Mutations in a minibinder directed at the DAC domain of DisA

The target was the diadenylate cyclase (DAC) domain of the DNA integrity scanning protein DisA from Fusobacterium nucleatum. The site comprised a largely hydrophobic face of its N-terminal helix, the proline-containing loop and charged helix that follow, and a segment near its C-terminus. All structures and outcomes described here were computational predictions, and none was verified in the laboratory.

Target sequence: KQDLMDIIVKVAPGSPLREGVDYILDAGIGALIIIGYDDEVEKVRDGGFLIDCDYTPERIFELSKMDGAIILNDDCSKILYANVHVQPDNSYSTTESGTRHRTAERAAKHLKREVVAISERKKNVTLYKGNLKYRLKNFDE

Starting sequence of the 67-residue binder: MSPRARFLMAKAQVDDLVARVRAGNPSDELWDELFSKYDEFEYAQYLLRKTQKAVAAGLVPKGAPDQ

Here is the predicted structure of the unmutated complex.
């Protein structure tokens, strides 16, 4: 329950992270966002561009137009990398069917960090942290 | 109640519940209340965003209910 509260507070309506997520959803594009950076994140980072800029919802939206993942710092105050090919260890299990969501779930388990996956086709947002999976509700249905 | 007022009230309620959980030793009932109120907060944002998009698109006149 504590981990779930931590997730929902981070993506709560009106938060800077939520505003960026909403821009991406409204544009009908997908994204894969990893929250936090350390040696383990660096080990699974394959390529991408060093951005190292202050986070704004507009900036994460623009960067999400590139393929690959975006890496933020721990408190989501900076965008560190974009266009990253994330390669979590395949030994981490996933029940997801799509490539982006499978990578996201494995990454969250491997890195022990929050990972956000946005599906352009299903227009949904899923957050992973370790073994937890949380999907934002879709009220249009 | 306007979508903005509903949003602000829901935000205040969730903020209060989070603070009470963090004060320690929350009961199962307090956890249930927090997650239930969070769902209401998500719905309040959905209504506010839906209204804001309609106003921006010129589909709903300014001054309509729930503005």
């Amino acid at each position: 329950k504590q981990d779930l509260m931590d997730i929902i507070v981070k993506v709560a309506p009106g938060s800077p992270l939520r505003e960026g997520v909403d821009y991406i959803l409204d544009a009908g594009i997908g994204a894969l966002i990893i929250i936090g950076y350390d040696d383990e994140v660096e080990k699974v980072r394959d390529g991408g561009f060093l951005i190292d800029c202050d986070y704004t919802p507009e900036r994460i939206f623009e960067l999400s137009k590139m393929d690959g993942a975006i890496i933020l710092n721990d408190d989501c105050s900076k965008i560190l990398y974009a266009n990253v090919h994330v390669q979590p260890d395949n030994s981490y299990s996933t029940t997801e069917s799509g490539t982006r969501h499978r990578t996201a779930e494995r990454a969250a388990k491997h890195l022990k960090r929050e990972v956000v996956a946005i599906s352009e086709r299903k227009k949904n947002v899923t957050l992973y942290k370790g073994n937890l999976k949380y999907r934002l509700k879709n009220f249009d249905e | 109640m306007s979508p903005r007022a509903r949003f602000l009230m829901a935000k205040a309620q969730v903020d209060d519940l989070v603070a009470r959980v963090r004060a320690g030793n929350p009961s199962d009932e307090l956890w249930d209340e927090l997650f239930s109120k969070y769902d209401e907060f998500e719905y309040a944002q959905y209504l506010l965003r839906k209204t804001q998009k309609a106003v921006a698109a010129g589909l709903v006149p300014k001054g309509a209910p729930d503005q």

The binder engaged the target mainly through its second helix, with support from the first. Binder Trp31, Leu34, Phe35 and Tyr38 covered the target's N-terminal helix, while binder Glu42, Arg49 and Lys53 formed salt bridges along the charged helix. Each round mutated the baseline, meaning the best design up to that point, and was compared with it.

1. The first round put histidine in place of Gln45, a residue of the binder's second helix that lay against target Pro13. Predicted binding was improved, and His45 entered the baseline. The histidine kept the proline contact and added a hydrogen bond to target Asp22. Its compact, polar ring probably suited a position between a nonpolar proline and a carboxylate.

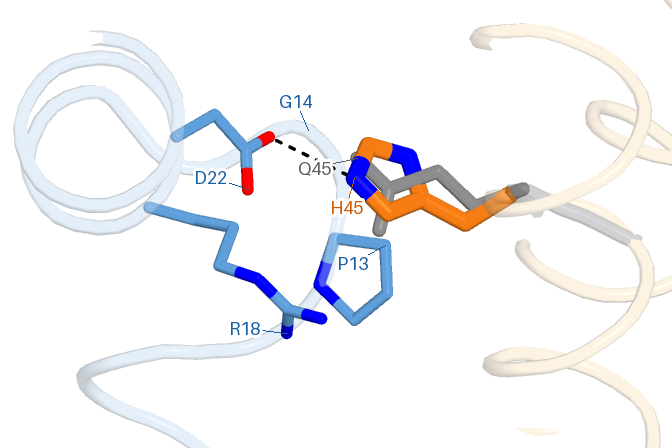
Histidine in place of Gln45 near target Pro13, Gly14, Arg18 and Asp22, with the old side chain gray, the new one orange and target residues blue. Throughout, dashed lines are the polar contacts of just the one model drawn; the text counts only contacts that most of the models share.

2. The second helix received threonine in place of Phe41, tyrosine in place of His45 and leucine in place of Arg49. Phe41 and His45 had touched target Pro13, His45 had hydrogen-bonded to target Asp22, and Arg49 had formed salt bridges with target Asp22 and Asp26. Predicted affinity was lower, and the baseline was kept. Thr41 still met Pro13, and Tyr45 kept the histidine's contacts while reaching target Arg18, but Leu49 only grazed Asp22. The lost charge pairs or the tyrosine's bulk may have contributed.

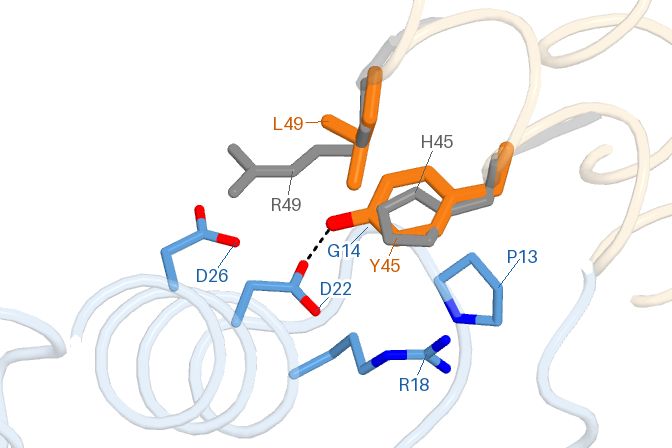
Tyrosine in place of His45 and leucine in place of Arg49, with target Pro13, Gly14, Arg18, Asp22 and Asp26.

3. This round combined tyrosine in place of Arg22, on the first helix, with leucine in place of Phe41. Arg22 had contacted target Met5 and paired with target Asp6, while Phe41 had rested on target Pro13. Predicted binding was essentially unchanged, and neither mutation was retained. Tyr22 touched target Gln2, Met5 and Asp6, hydrogen-bonding to the aspartate's side chain and backbone, and Leu41 still met Pro13. Binder Val18 and Val21 lost contact with Met5, so gains and losses may have balanced.

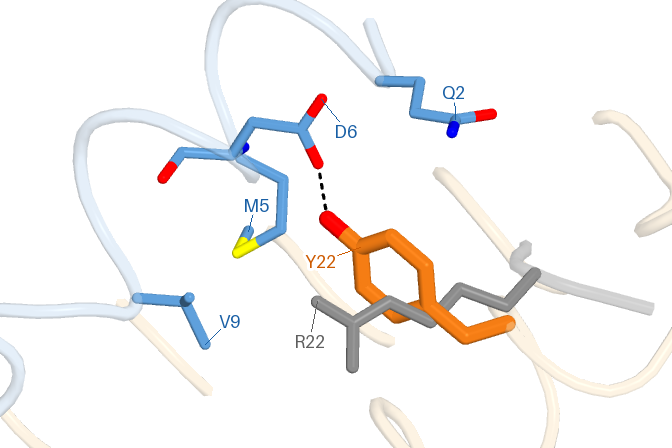
Tyrosine in place of Arg22, with target Gln2, Met5, Asp6 and Val9.

4. The mutations were glutamine in place of Trp31, valine in place of Leu34 and isoleucine in place of Asp39, all on the second helix. Trp31 had covered target Lys1, Gln2 and Met5, Leu34 had touched Met5, and Asp39 had brushed target Tyr134 and Phe139. The set was predicted to diminish binding and was discarded. Gln31 made only a hydrogen bond to the Lys1 backbone, Val34 stayed on Met5, and Ile39 met target Lys137. Loss of the broad indole surface was a plausible cause, though it was not tested alone.

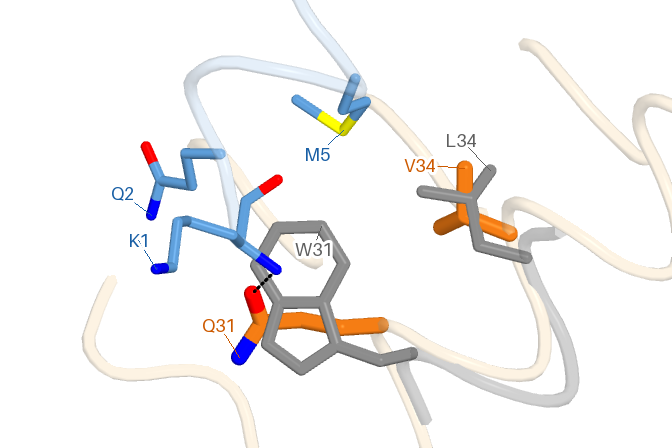
Glutamine in place of Trp31 and valine in place of Leu34, with target Lys1, Gln2 and Met5.

5. Phenylalanine was tried in place of Tyr43, a second-helix residue lying against target Phe139. Predicted affinity was about the same, and the baseline stood. Phe43 preserved the aromatic contact, suggesting that the hydroxyl added little.

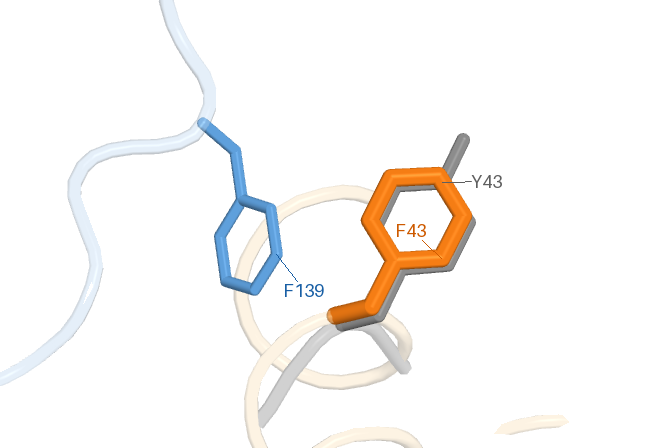
Phenylalanine in place of Tyr43, beside target Phe139.

6. The binder received tyrosine in place of Arg22, phenylalanine in place of Tyr43 and asparagine in place of Lys62. Arg22 had engaged target Met5 and Asp6, Tyr43 had touched target Phe139, and Lys62, in a loop, had no persistent partner on the target. The combination was computed to be favorable, and all three mutations were carried forward. Tyr22 lay against target Gln2 and hydrogen-bonded to Asp6, Phe43 stayed on Phe139, and Asn62 made no lasting contact. Binder Phe35 and Tyr38 took over from Val18 and Val21 against Met5. This repacking may have helped, but no single mutation could be credited.

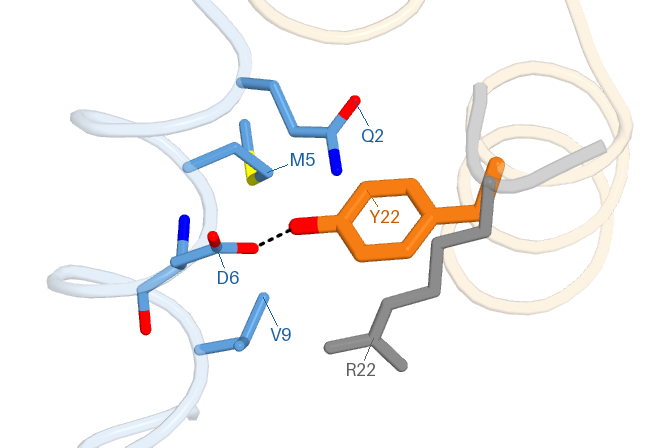
Tyrosine in place of Arg22, shown against target Gln2, Met5, Asp6 and Val9.

7. Next came alanine in place of Phe41 and serine in place of Tyr46, both on the second helix. Phe41 had touched target Pro13, while Tyr46 had lain against target Phe139 and Asp140 and hydrogen-bonded to the latter. Predicted binding was reduced, so the pair was dropped. Ala41 scarcely reached Pro13, Ser46 kept only Phe139, and binder His45 lost its hydrogen bond to target Asp22. The small side chains probably left the target's loops less well covered.

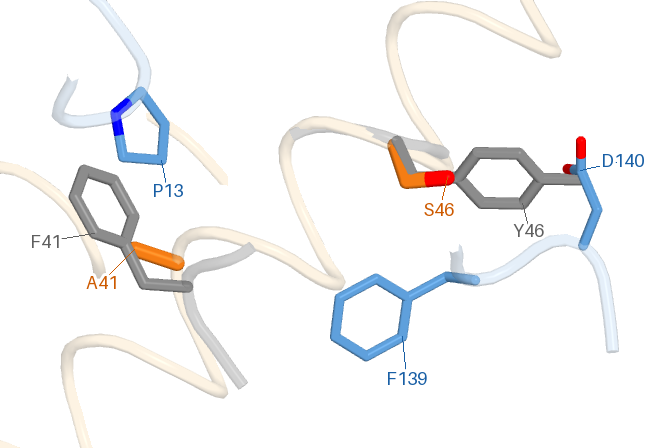
Serine in place of Tyr46 and alanine in place of Phe41, with target Pro13, Phe139 and Asp140.

8. Tryptophan was introduced in place of both Phe7, on the first helix, and Tyr38, on the second. Phe7 had touched target Pro13, and Tyr38 had touched target Met5, Ile8 and Ala12. The pair was expected to enhance affinity slightly and joined the baseline. Both tryptophans kept those contacts, with Trp7 adding target Gly14 and Trp38 adding target Val9. The larger rings presumably buried a little more nonpolar surface.

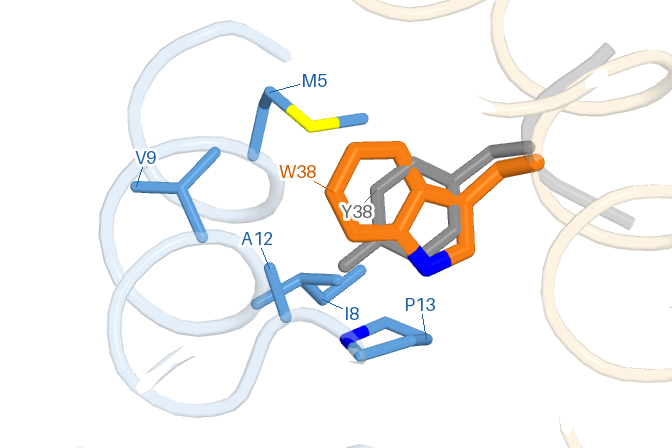
Tryptophan in place of Tyr38, with target Met5, Ile8, Val9, Ala12 and Pro13.

9. The first helix was given phenylalanine in place of Trp7 and arginine in place of Tyr22. Trp7 had covered target Pro13 and Gly14, and Tyr22 had contacted target Gln2, Met5 and Asp6, with hydrogen bonds to Asp6. These reversions left predicted binding about unchanged and were not adopted. Phe7 touched only Pro13, and Arg22 made only glancing contacts. Binder Val18 and Val21 returned to Met5, which may have compensated.

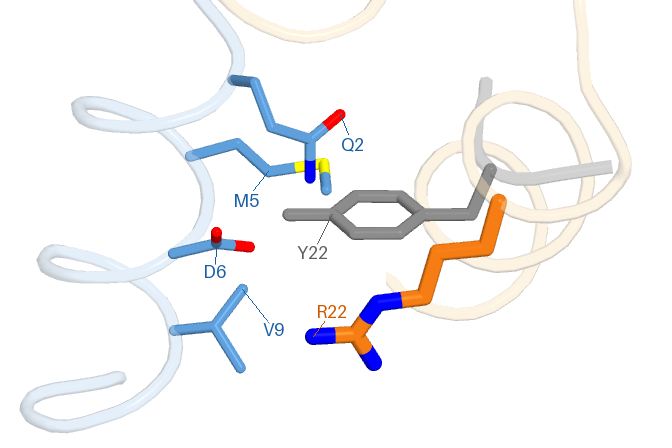
Arginine in place of Tyr22, with target Gln2, Met5, Asp6 and Val9.

10. Phenylalanine in place of Trp7 and arginine in place of Tyr22 were tried with lysine in place of His45. Trp7 had lain on the target's proline loop, Tyr22 on its N-terminal helix, and His45 between target Pro13 and Asp22. Predicted affinity was far lower, and the baseline was kept. The binder could not be placed reliably, so no new contacts could be assigned. Because the two reversions had been neutral in round 9, the result implicated Lys45, at least in this background. A flexible cation may have fitted the proline poorly or been repelled by target Arg18.

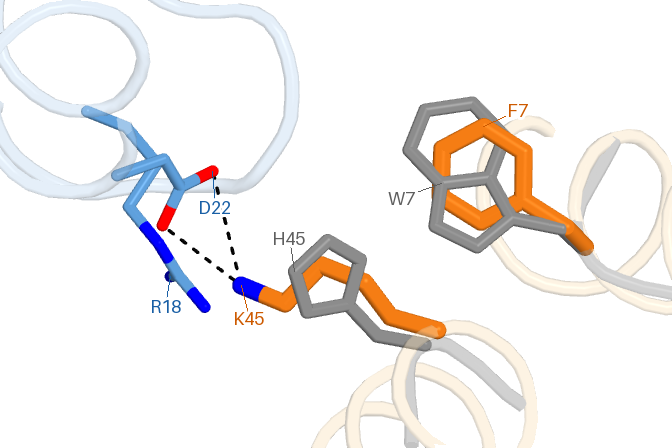
Lysine in place of His45 and phenylalanine in place of Trp7, with the old binder laid onto the new pose and target Arg18 and Asp22 drawn.

11. The second helix received threonine in place of Leu34, tyrosine in place of Asp39 and asparagine in place of Arg49. Leu34 had touched target Met5, Asp39 had formed a salt bridge with target Lys137, and Arg49 had paired with target Asp22 and Asp26. The set was computed to be roughly neutral and was not retained. Thr34 and Asn49 only skimmed Met5 and Asp22, respectively, while Tyr39 lay against target Lys137 and Phe139. The new aromatic packing may have offset the losses, or the salt bridges may have contributed little.

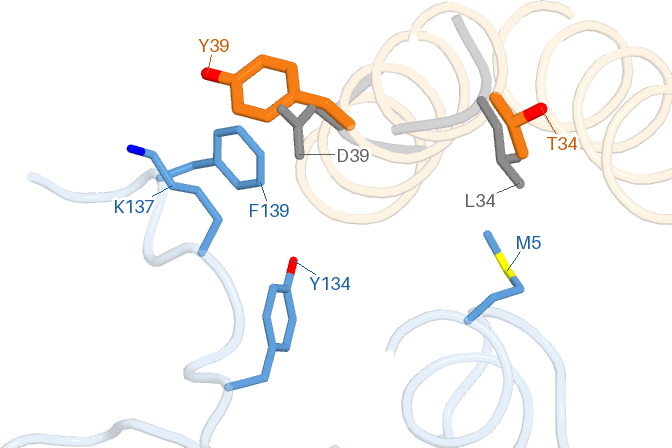
Tyrosine in place of Asp39 and threonine in place of Leu34, with target Met5, Tyr134, Lys137 and Phe139.

12. Tyrosine alone was tested in place of His45, which had touched target Pro13 and hydrogen-bonded to target Asp22. The mutation was expected to reduce affinity, and histidine stayed. Tyr45 kept both interactions and also reached target Gly14 and Arg18, but binder Trp7 lost its contact with Pro13. The longer ring may have crowded the loop, since its own contacts did not explain the result.

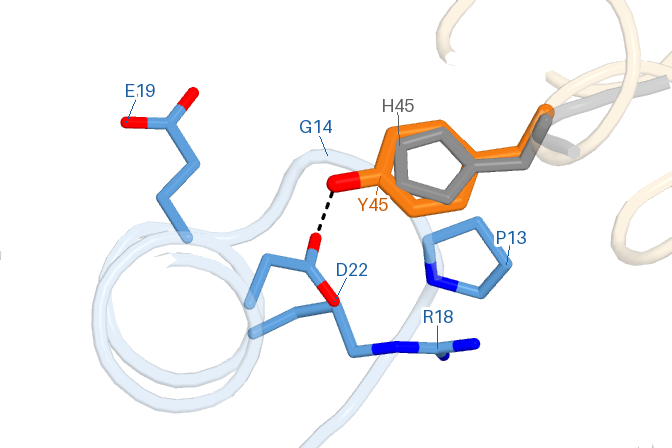
Tyrosine in place of His45, with target Pro13, Gly14, Arg18, Glu19 and Asp22.

13. This round put glutamate in place of Asp28 and tyrosine in place of Phe43. Asp28, early in the second helix, had lacked a stable target contact, and Phe43 had touched target Phe139. Predicted affinity was little changed, and neither mutation was kept. Glu28 formed a salt bridge with target Lys1, and Tyr43 remained on Phe139. A charge pair at the edge of the site probably gained little over contact with water.

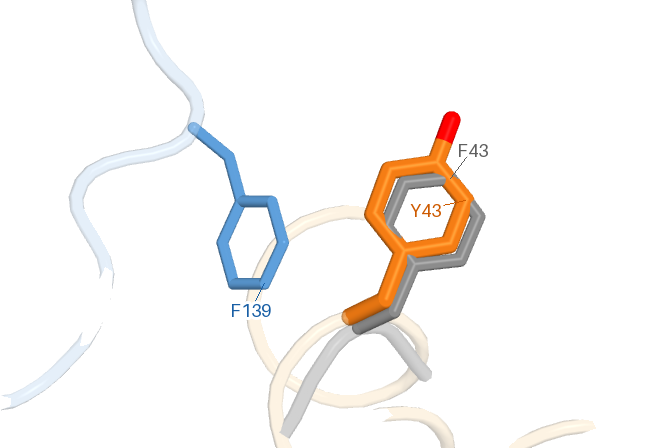
Tyrosine in place of Phe43, beside target Phe139.

14. Arginine in place of Tyr22 was paired with tyrosine in place of Trp38. Tyr22 had engaged target Gln2, Met5 and Asp6, and Trp38 had covered target Met5, Ile8, Val9 and Ala12. Predicted binding was effectively unchanged, and the baseline remained. Arg22 grazed Met5 and Val9, while Tyr38 touched target Ile8, Ala12 and Pro13. Binder Val18 and Val21 gained contacts with Val9 and Met5, respectively, perhaps standing in for the lost packing.

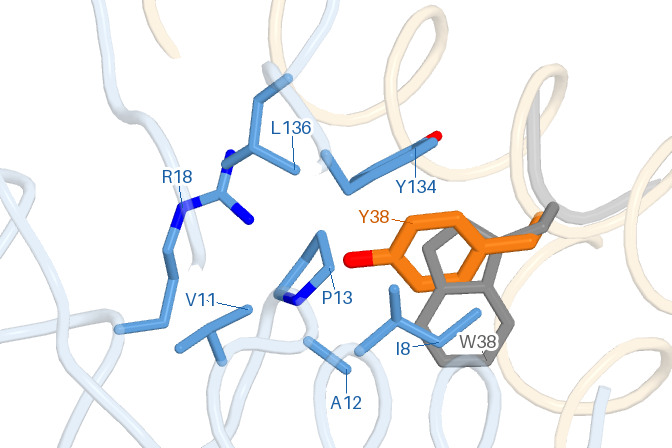
Tyrosine in place of Trp38, with target residues including Ile8, Ala12 and Pro13.

The best design was the baseline set in round 8, whose predicted affinity was far higher than that of the starting binder. It carried Trp7, Tyr22, Trp38, Phe43, His45 and Asn62, and its interface was modelled with confidence.

Final sequence: MSPRARWLMAKAQVDDLVARVYAGNPSDELWDELFSKWDEFEFAHYLLRKTQKAVAAGLVPNGAPDQ

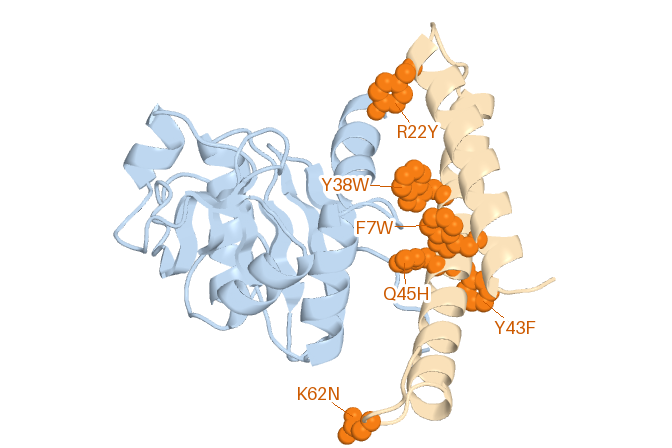
The final complex, with the target pale blue, the binder pale orange and the side chains that differ from the start as orange spheres.

Overall, the predictions favored large hydrophobic side chains against the target's N-terminal helix, supplied by binder Trp31, Phe35 and Trp38 with help from Leu34. Beside target Pro13 they favored rings at binder positions 7 and 41, although leucine was tolerated at 41 in one combination. The clearest preference was for histidine at binder position 45, linking target Pro13 and Asp22; glutamine, tyrosine and especially lysine fared less well. Target Phe139 accepted phenylalanine or tyrosine at binder position 43, and binder Tyr46 also reached target Asp140. Binder position 22 accommodated tyrosine or arginine. Binder Asp39, Glu42, Arg49 and Lys53 complemented the target's charges, but Asp39 and Arg49 were replaceable in one combination, and Glu42 and Lys53, like Phe35, were never varied. The predictions argued against longer side chains at position 45, and against combinations that put small or polar residues in place of Trp31, or of Phe41 and Tyr46 together.